The target is a DUF2218 domain-containing protein from Actinomycetes.

Target sequence: MPTTTLVTSVQLSKAEALEILSDALSASWVSDDPGEVTLALHDGVMLSIEVPKFGEDLPLTLDCHHRDPKVLEQVVNQVVSTLTGTLGWTIHIPL

Starting nanobody, numbered sequentially along the chain: QVQLQESGGGLVQPGGSLRLSCAASGFPISLFSSGWVRQAPGEGREWVSAITGVRGKTYYADSVKGRFTIARDNVKNTLYLLMDSLKSDDTAVYYCARMLFRLGGPDFEILYWGQGTQVTVSS

The predicted pose of the binder on its target:
């Protein structure tokens, strides 16, 4: 499945990131398991949050995925615009 | 740790006005939802008003809509409740609260609240 990874400039807990991103992106919480929460963006794009293991001081990484790579690209562009414009985050998309 | 310190309560006559303040620490109100709840003597807590963090959208209980205004100062990390046209039914202890809002519902889950400030509306 097509996936785009966003490396952010911020160090937040997963719970804090979910709350902030759900608000900023107008995204619904999707989970059957309290420890496994993703955000449903528009057009069926799903966003998951990765936090560093082992107490490392590394920034949050977001994984966006959708079966249609054109839909994924359009929504990711909007996500990046919102995070950089509204929250002031720096976003890097690794190759 | 989250701390919420309310102030500005007092005794006021019907039709009067008050401004409540809440100095928040331990979380930025610019990113996280917060608001006001109240509790009258012998009653449960009643949700009054809320403001979402990032988007700053405001919500009011029907009983206060048009009379109360929630506001915030993100630089001072301070939440306000401007209360106008006060009625005897508004008599309660008012609590500032850190809230969780999930899209799809009007309900705000209260995560933390302060000590409260007494508002008494009496002639």
């Amino acid at each position: 499945m097509p996936t785009t990874t966003l490396v952010t400039s911020v160090q937040l807990s997963k719970a804090e990131a979910l709350e902030i991103l759900s608000d900023a992106l107008s995204a619904s919480w999707v989970s059957d398991d309290p420890g496994e929460v993703t955000l449903a963006l528009h057009d069926g794009v799903m966003l998951s949050i990765e936090v560093p293991k082992f107490g490392e001081d590394l920034p949050l990484t977001l994984d966006c995925h959708h079966r249609d790579p054109k839909v994924l690209e359009q929504v990711v562009n909007q996500v990046v615009s919102t995070l950089t414009g509204t929250l002031g985050w720096t976003i890097h998309i690794p190759l | 740790q989250v701390q919420l310190q309310e102030s500005g309560g007092g005794l006021v006559q019907p039709g009067g006005s008050l401004r409540l303040s809440c100095a928040a620490s331990g979380f930025p109100i610019s990113l996280f939802s917060s608001g006001w709840v109240r509790q009258a003597p012998g009653e449960g807590r009643e949700w009054v008003s809320a403001i979402t963090g990032v988007r700053g959208k405001t919500y009011y209980a029907d009983s206060v809509k048009g009379r109360f205004t929630i506001a915030r100062d993100n630089v001072k990390n301070t939440l306000y409740l401007l209360m106008d046209s006060l009625k005897s039914d508004d008599t309660a202890v008012y609590y500032c609260a850190r809230m969780l809002f999930r899209l799809g519902g009007p309900d705000f889950e209260i995560l933390y609240w302060g000590q409260g400030t007494q508002v008494t509306v009496s002639s």

All structures and outcomes here are computed predictions, not measurements, and real binding may differ.

## Mutant 1: F32Y

F32, in the nanobody's CDR1, rests against target residues E16, E19 and I20, and F32Y adds a hydroxyl to the tip of its ring. The mutant ranks far worse than the starting design, which remains the template, the best design so far and the basis for the next substitution. The mutant cannot be placed reliably on the target. Possibly the ring sits too snugly to accept a polar group, which needs both room and a hydrogen-bond partner.

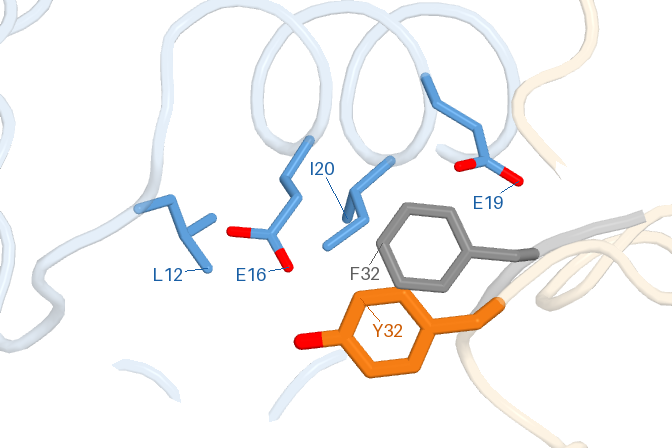
F32Y, with the old side chain in gray, the new one in orange, and target residues L12, E16, E19 and I20 in blue. Here and below, any dashes link polar atoms that lie close in one sampled model; a bond that most other predictions lack is treated as absent in the text.

## Mutant 2: R98K

R98 in CDR3 forms a salt bridge with the target's E19. R98K keeps the positive charge on a shorter side chain. The result is a large predicted loss, and the template keeps R98. No dependable binding mode emerges, which suggests that charge alone is insufficient. Arginine reaches farther than lysine, and its flat guanidinium group can engage both oxygens of a carboxylate.

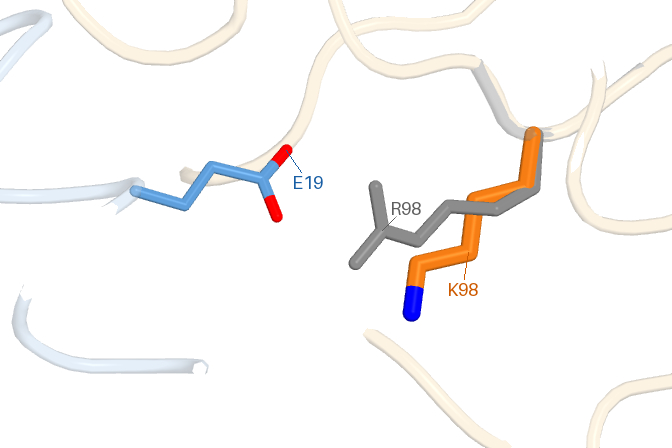
R98K laid onto the template's pose, with target residue E19.

## Mutant 3: L103G

L103 in CDR3 lies against the target's loop residues S26 and A27, and L103G removes its side chain. This is expected to enhance affinity, so the mutant becomes the template. G103 only grazes target residues S22, A27 and S28, while the binder's R55 gains contact with the target's A24. A smaller, more flexible residue may let the nanobody settle more comfortably. A side chain that touches the target is not necessarily helping.

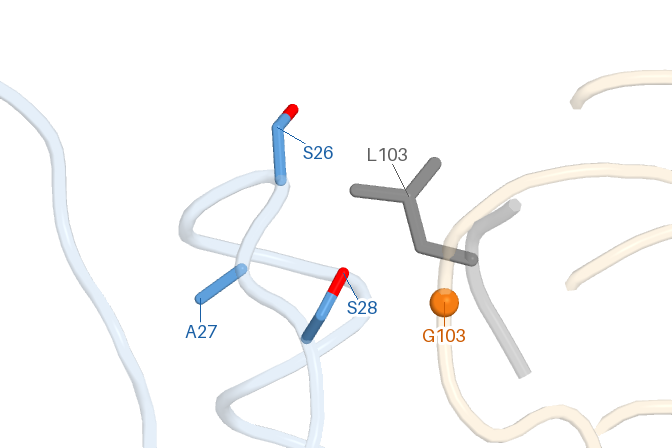
L103G beside target residues S26, A27 and S28.

## Mutant 4: G104P

The next CDR3 residue, G104, has only marginal contact with the target's S28. G104P replaces the most flexible residue with the most constrained. The modelled interaction gets weaker, and the substitution is not kept.

The proline presses against S28, the binder's G103 makes a backbone hydrogen bond to that same residue, and the binder's F101 meets the target's D23. However, the main-chain hydrogen bond between binder R102 and target W29 disappears, a loss that may outweigh the added contacts.

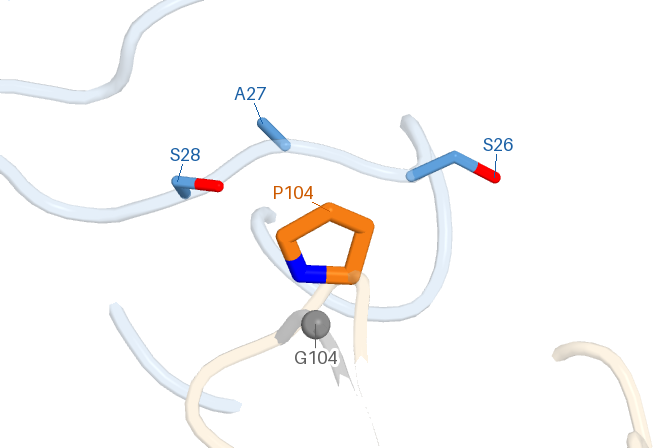
G104P beside target residues S26, A27 and S28.

## Mutant 5: V54R

V54 in CDR2 nestles against the target's helical residues D23, A24 and L87, and its backbone hydrogen-bonds to D23. V54R puts a long, charged side chain here. This mutant is expected to be a much weaker binder, so valine stays. The arrangement of the complex becomes uncertain, probably because the nonpolar surface of A24 and L87 accommodates neither the length nor the charge of arginine.

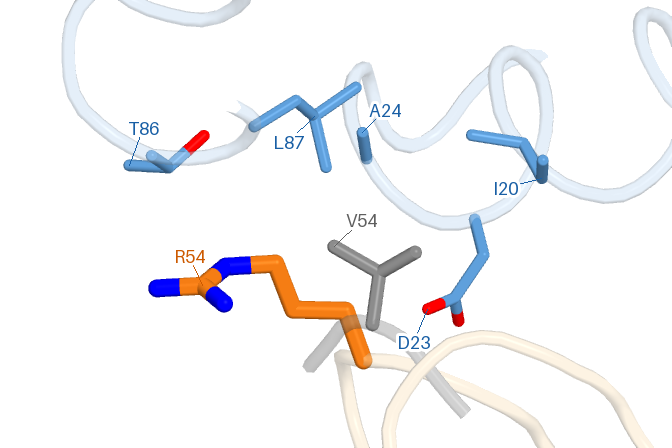
V54R among target residues I20, D23, A24, T86 and L87.

## Mutant 6: M99K

M99K places a charge at a CDR3 position where methionine only brushes the target's E19. It ranks far worse, and the template is unchanged. No trustworthy complex is predicted, and the faint original contact does not explain so large an effect. Methionine may instead support the shape of the nanobody's own loop.

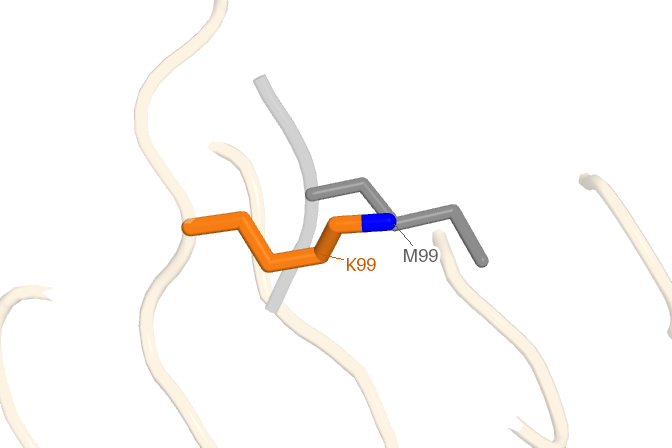
M99K, with no target residue near enough to be drawn.

## Mutant 7: V54K

V54K returns to the CDR2 valine that touches target residues D23, A24 and L87, this time with lysine, which is slimmer than arginine. The substitution is expected to reduce affinity sharply and is dropped. Again the nanobody has no well-defined position. Both results at this site suggest that a compact hydrophobic fit matters more than a possible attraction to the acidic D23.

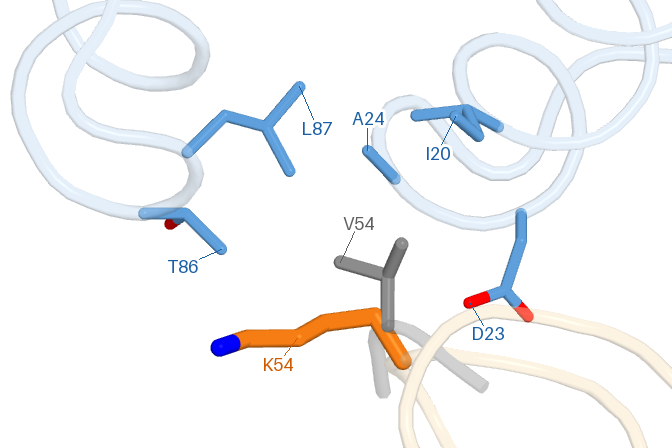
V54K among target residues I20, D23, A24, T86 and L87.

## Mutant 8: R55T

In the template, R55 of CDR2 leans on the target's D23 and A24, hydrogen-bonds to its S26, and bonds to D23 through the backbone. R55T substitutes a short, neutral, polar residue. The outcome is a predicted gain, and T55 joins the template.

Threonine keeps the backbone bond and the packing with D23 and also hydrogen-bonds to it through its side chain, while the A24 and S26 contacts go. Elsewhere, binder L100 now reaches target W29. A hydroxyl held close to the backbone probably secures the aspartate at less cost in flexibility than a long arginine.

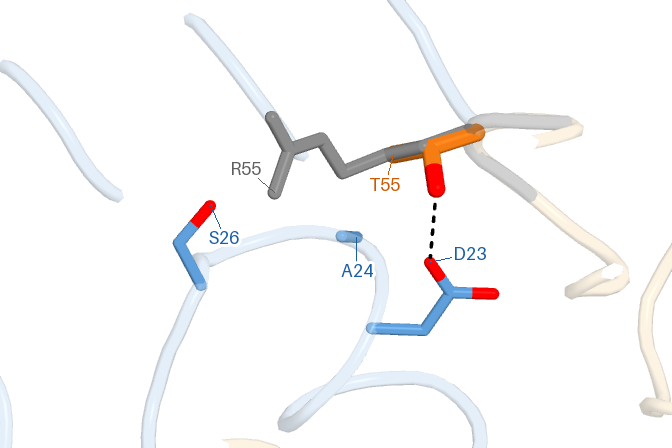
R55T with target residues D23, A24 and S26.

## Mutant 9: S33G

S33 in CDR1 makes only glancing contact with the target's E19, and S33G strips away its side chain. The modelled interaction gets stronger, making this mutant the new template. G33 forms a backbone hydrogen bond to E19. Removing the serine side chain likely lets the glutamate approach the main chain.

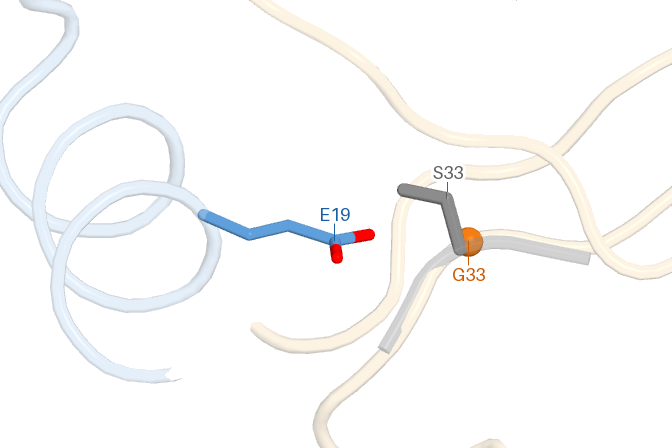
S33G next to target residue E19.

## Mutant 10: R102G

R102 in CDR3 lies against W29, on a strand of the target, and their backbones share a hydrogen bond. With R102G, the design ranks worse, so arginine is retained. Glycine keeps only a faint contact with W29, and the backbone bond is gone. The long side chain, resting on the tryptophan, may be what holds the main chain in position to make that bond.

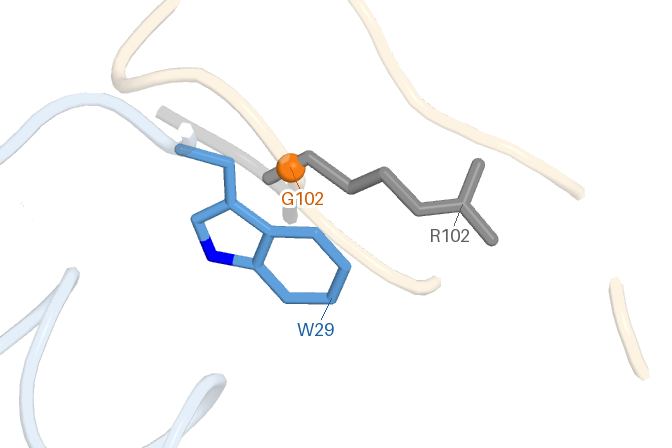
R102G next to target residue W29.

## Mutant 11: G104P

G104P is now made in a template that carries T55 and G33, where G104 of CDR3 has no consistent contact with the target. This time it is expected to enhance affinity, and it is carried forward.

P104 sits against the target's S26, whereas in mutant 4 it met S28, and the bond between binder R102 and target W29 survives. The intervening substitutions may have shifted the loop so that proline can stiffen it without breaking that bond. The same substitution can thus have opposite effects in different backgrounds.

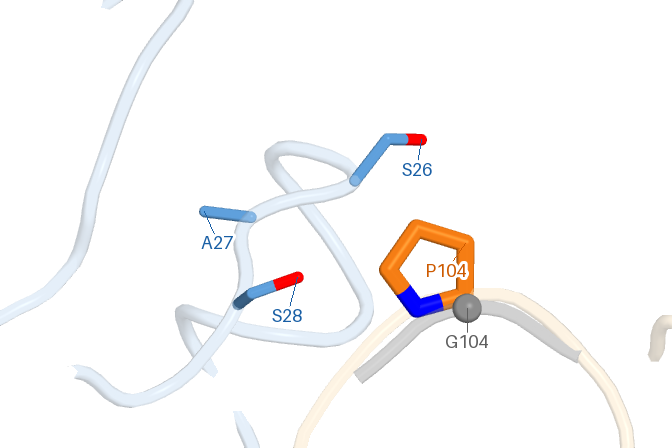
G104P with target residues S26, A27 and S28.

## Mutant 12: L100F

L100 in CDR3 contacts the target's E19 and W29. L100F keeps the position hydrophobic but introduces a larger, rigid ring. A predicted loss follows, and leucine stays. Phenylalanine touches the same residues, so the contacts alone do not account for the difference. Leucine's shape may simply fit better.

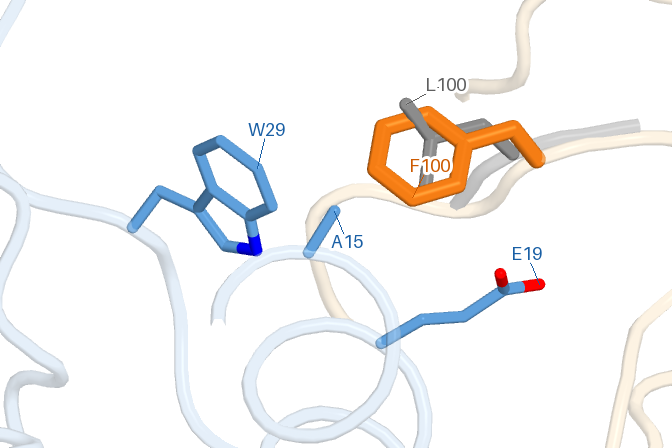
L100F among target residues A15, E19 and W29.

## Mutant 13: G53K

G53 in CDR2 hydrogen-bonds to the target's D23 through its backbone. G53K adds a long, positive side chain near that acidic residue. The mutant is expected to be a far weaker binder and is set aside. Its placement on the target is unresolved. The loop probably runs too close to the target helix to leave room for a side chain.

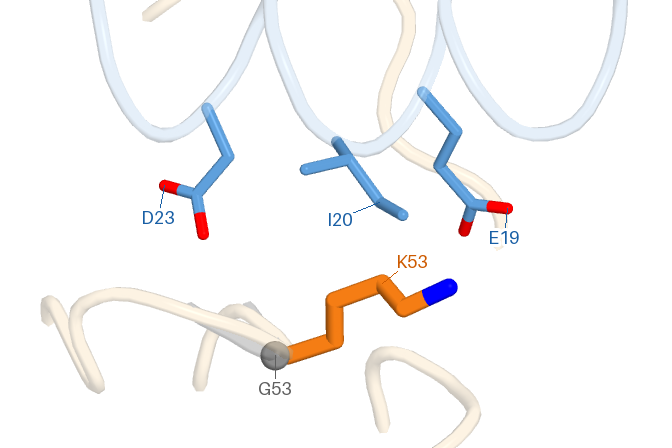
G53K with target residues E19, I20 and D23.

## Mutant 14: F101K

F101 in CDR3 only skims target residues E19, S22 and W29, and F101K trades its ring for a flexible, charged chain. This ranks worse, leaving the template as it is. Lysine stays in light contact with S22 and W29, while the binder's P104 moves from target S26 to S28. That shift suggests that phenylalanine helps set the conformation of CDR3.

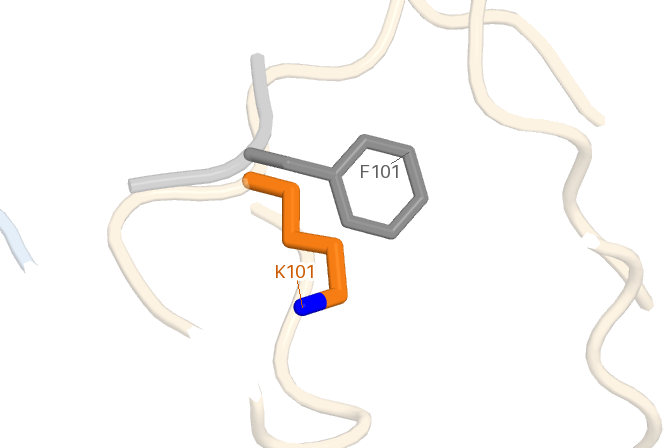
F101K, with no target residue close enough to appear.

## Mutant 15: L100K

L100K replaces the CDR3 leucine that lies against the target's E19 and W29 with a positively charged residue. The predicted loss is large, and L100 remains in the template. No convincing complex is obtained. Although lysine could in principle pair with E19, it fares worse than phenylalanine did, so this position seems to need a nonpolar side chain first and a suitable size second.

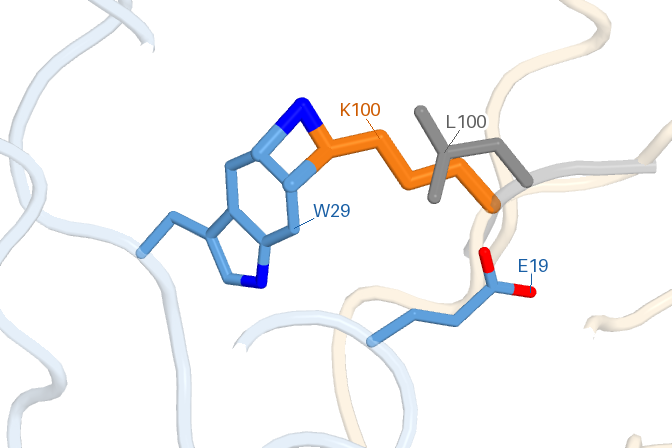
L100K with target residues E19 and W29.

## Mutant 16: G53N

G53N puts a modest, neutral amide on the CDR2 glycine whose backbone bonds to the target's D23. The modelled interaction gets much weaker, and glycine is kept.

N53 gives up that bond and hydrogen-bonds to the backbone of target E19, while binder T52 now touches and hydrogen-bonds to D23. In CDR1, F32 loses contact with the target's E16 and I20, and G33 loses its bond to E19. As with lysine, added bulk is the likely cause, here apparently dislodging the neighbouring loop.

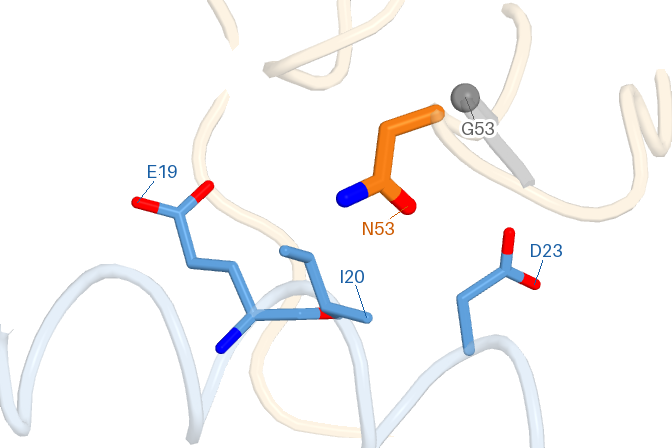
G53N with target residues E19, I20 and D23.

## Mutant 17: R98D

R98D reverses the charge of the CDR3 arginine that pairs with the target's E19. It is expected to reduce affinity greatly and is not adopted. The prediction settles on no reliable arrangement. Aspartate cannot form the salt bridge and would probably repel E19. Together with R98K, this points to a need for both the charge and the geometry of arginine.

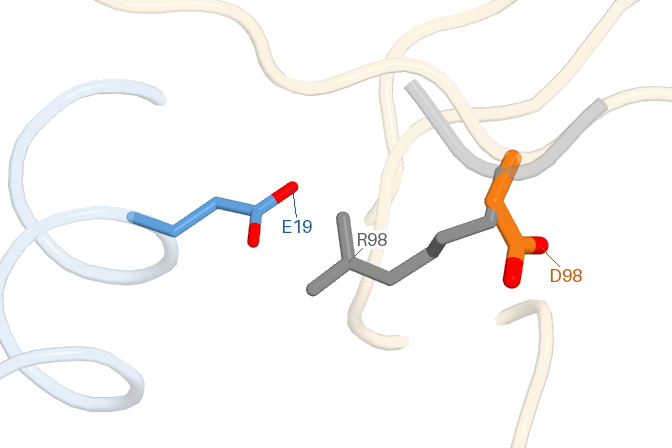
R98D next to target residue E19.

## The final design

The best design overall is mutant 11, which combines S33G, R55T, L103G and G104P. It ranks far better than the starting nanobody, and its interface is predicted with confidence.

Final sequence: QVQLQESGGGLVQPGGSLRLSCAASGFPISLFGSGWVRQAPGEGREWVSAITGVTGKTYYADSVKGRFTIARDNVKNTLYLLMDSLKSDDTAVYYCARMLFRGPGPDFEILYWGQGTQVTVSS

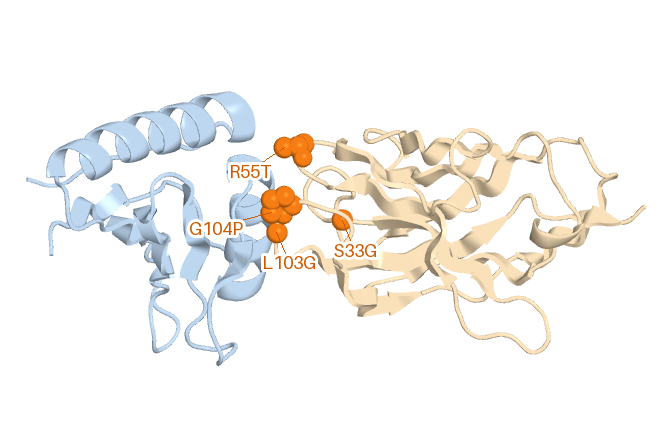
The final complex, with the target in pale blue, the binder in pale orange, and the side chains that differ from the start as orange spheres.

## What this target wants from a binder

The predictions favor a binder that engages the acidic helix residues E19 and D23 precisely. The target's E19 takes a salt bridge from arginine at binder position 98 and a backbone hydrogen bond from glycine at 33. Its D23 is held by the backbone of binder residues 53 to 55, with glycine preferred at 53 and threonine supplying a hydroxyl at 55.

Around these bonds, the predictions favor closely fitted nonpolar side chains. Binder L31 and F32 cover target I20, a compact valine at 54 meets target I20, A24 and L87, and leucine at 100 spans target E19 and W29. Further along CDR3, R102 holds target W29 through both side chain and backbone, G103 makes a backbone hydrogen bond to target S22, and P104 rests on target S26. That proline is favored only in the background containing G33 and T55.

The predictions argue against adding positive charge merely because the site is acidic, since lysine ranks worse at binder positions 53, 54, 99, 100 and 101. They also disfavor enlarging F32, G53 or L100, and replacing R98 or stripping R102 of its side chain. M99 and F101 are best retained even though they hardly contact the target.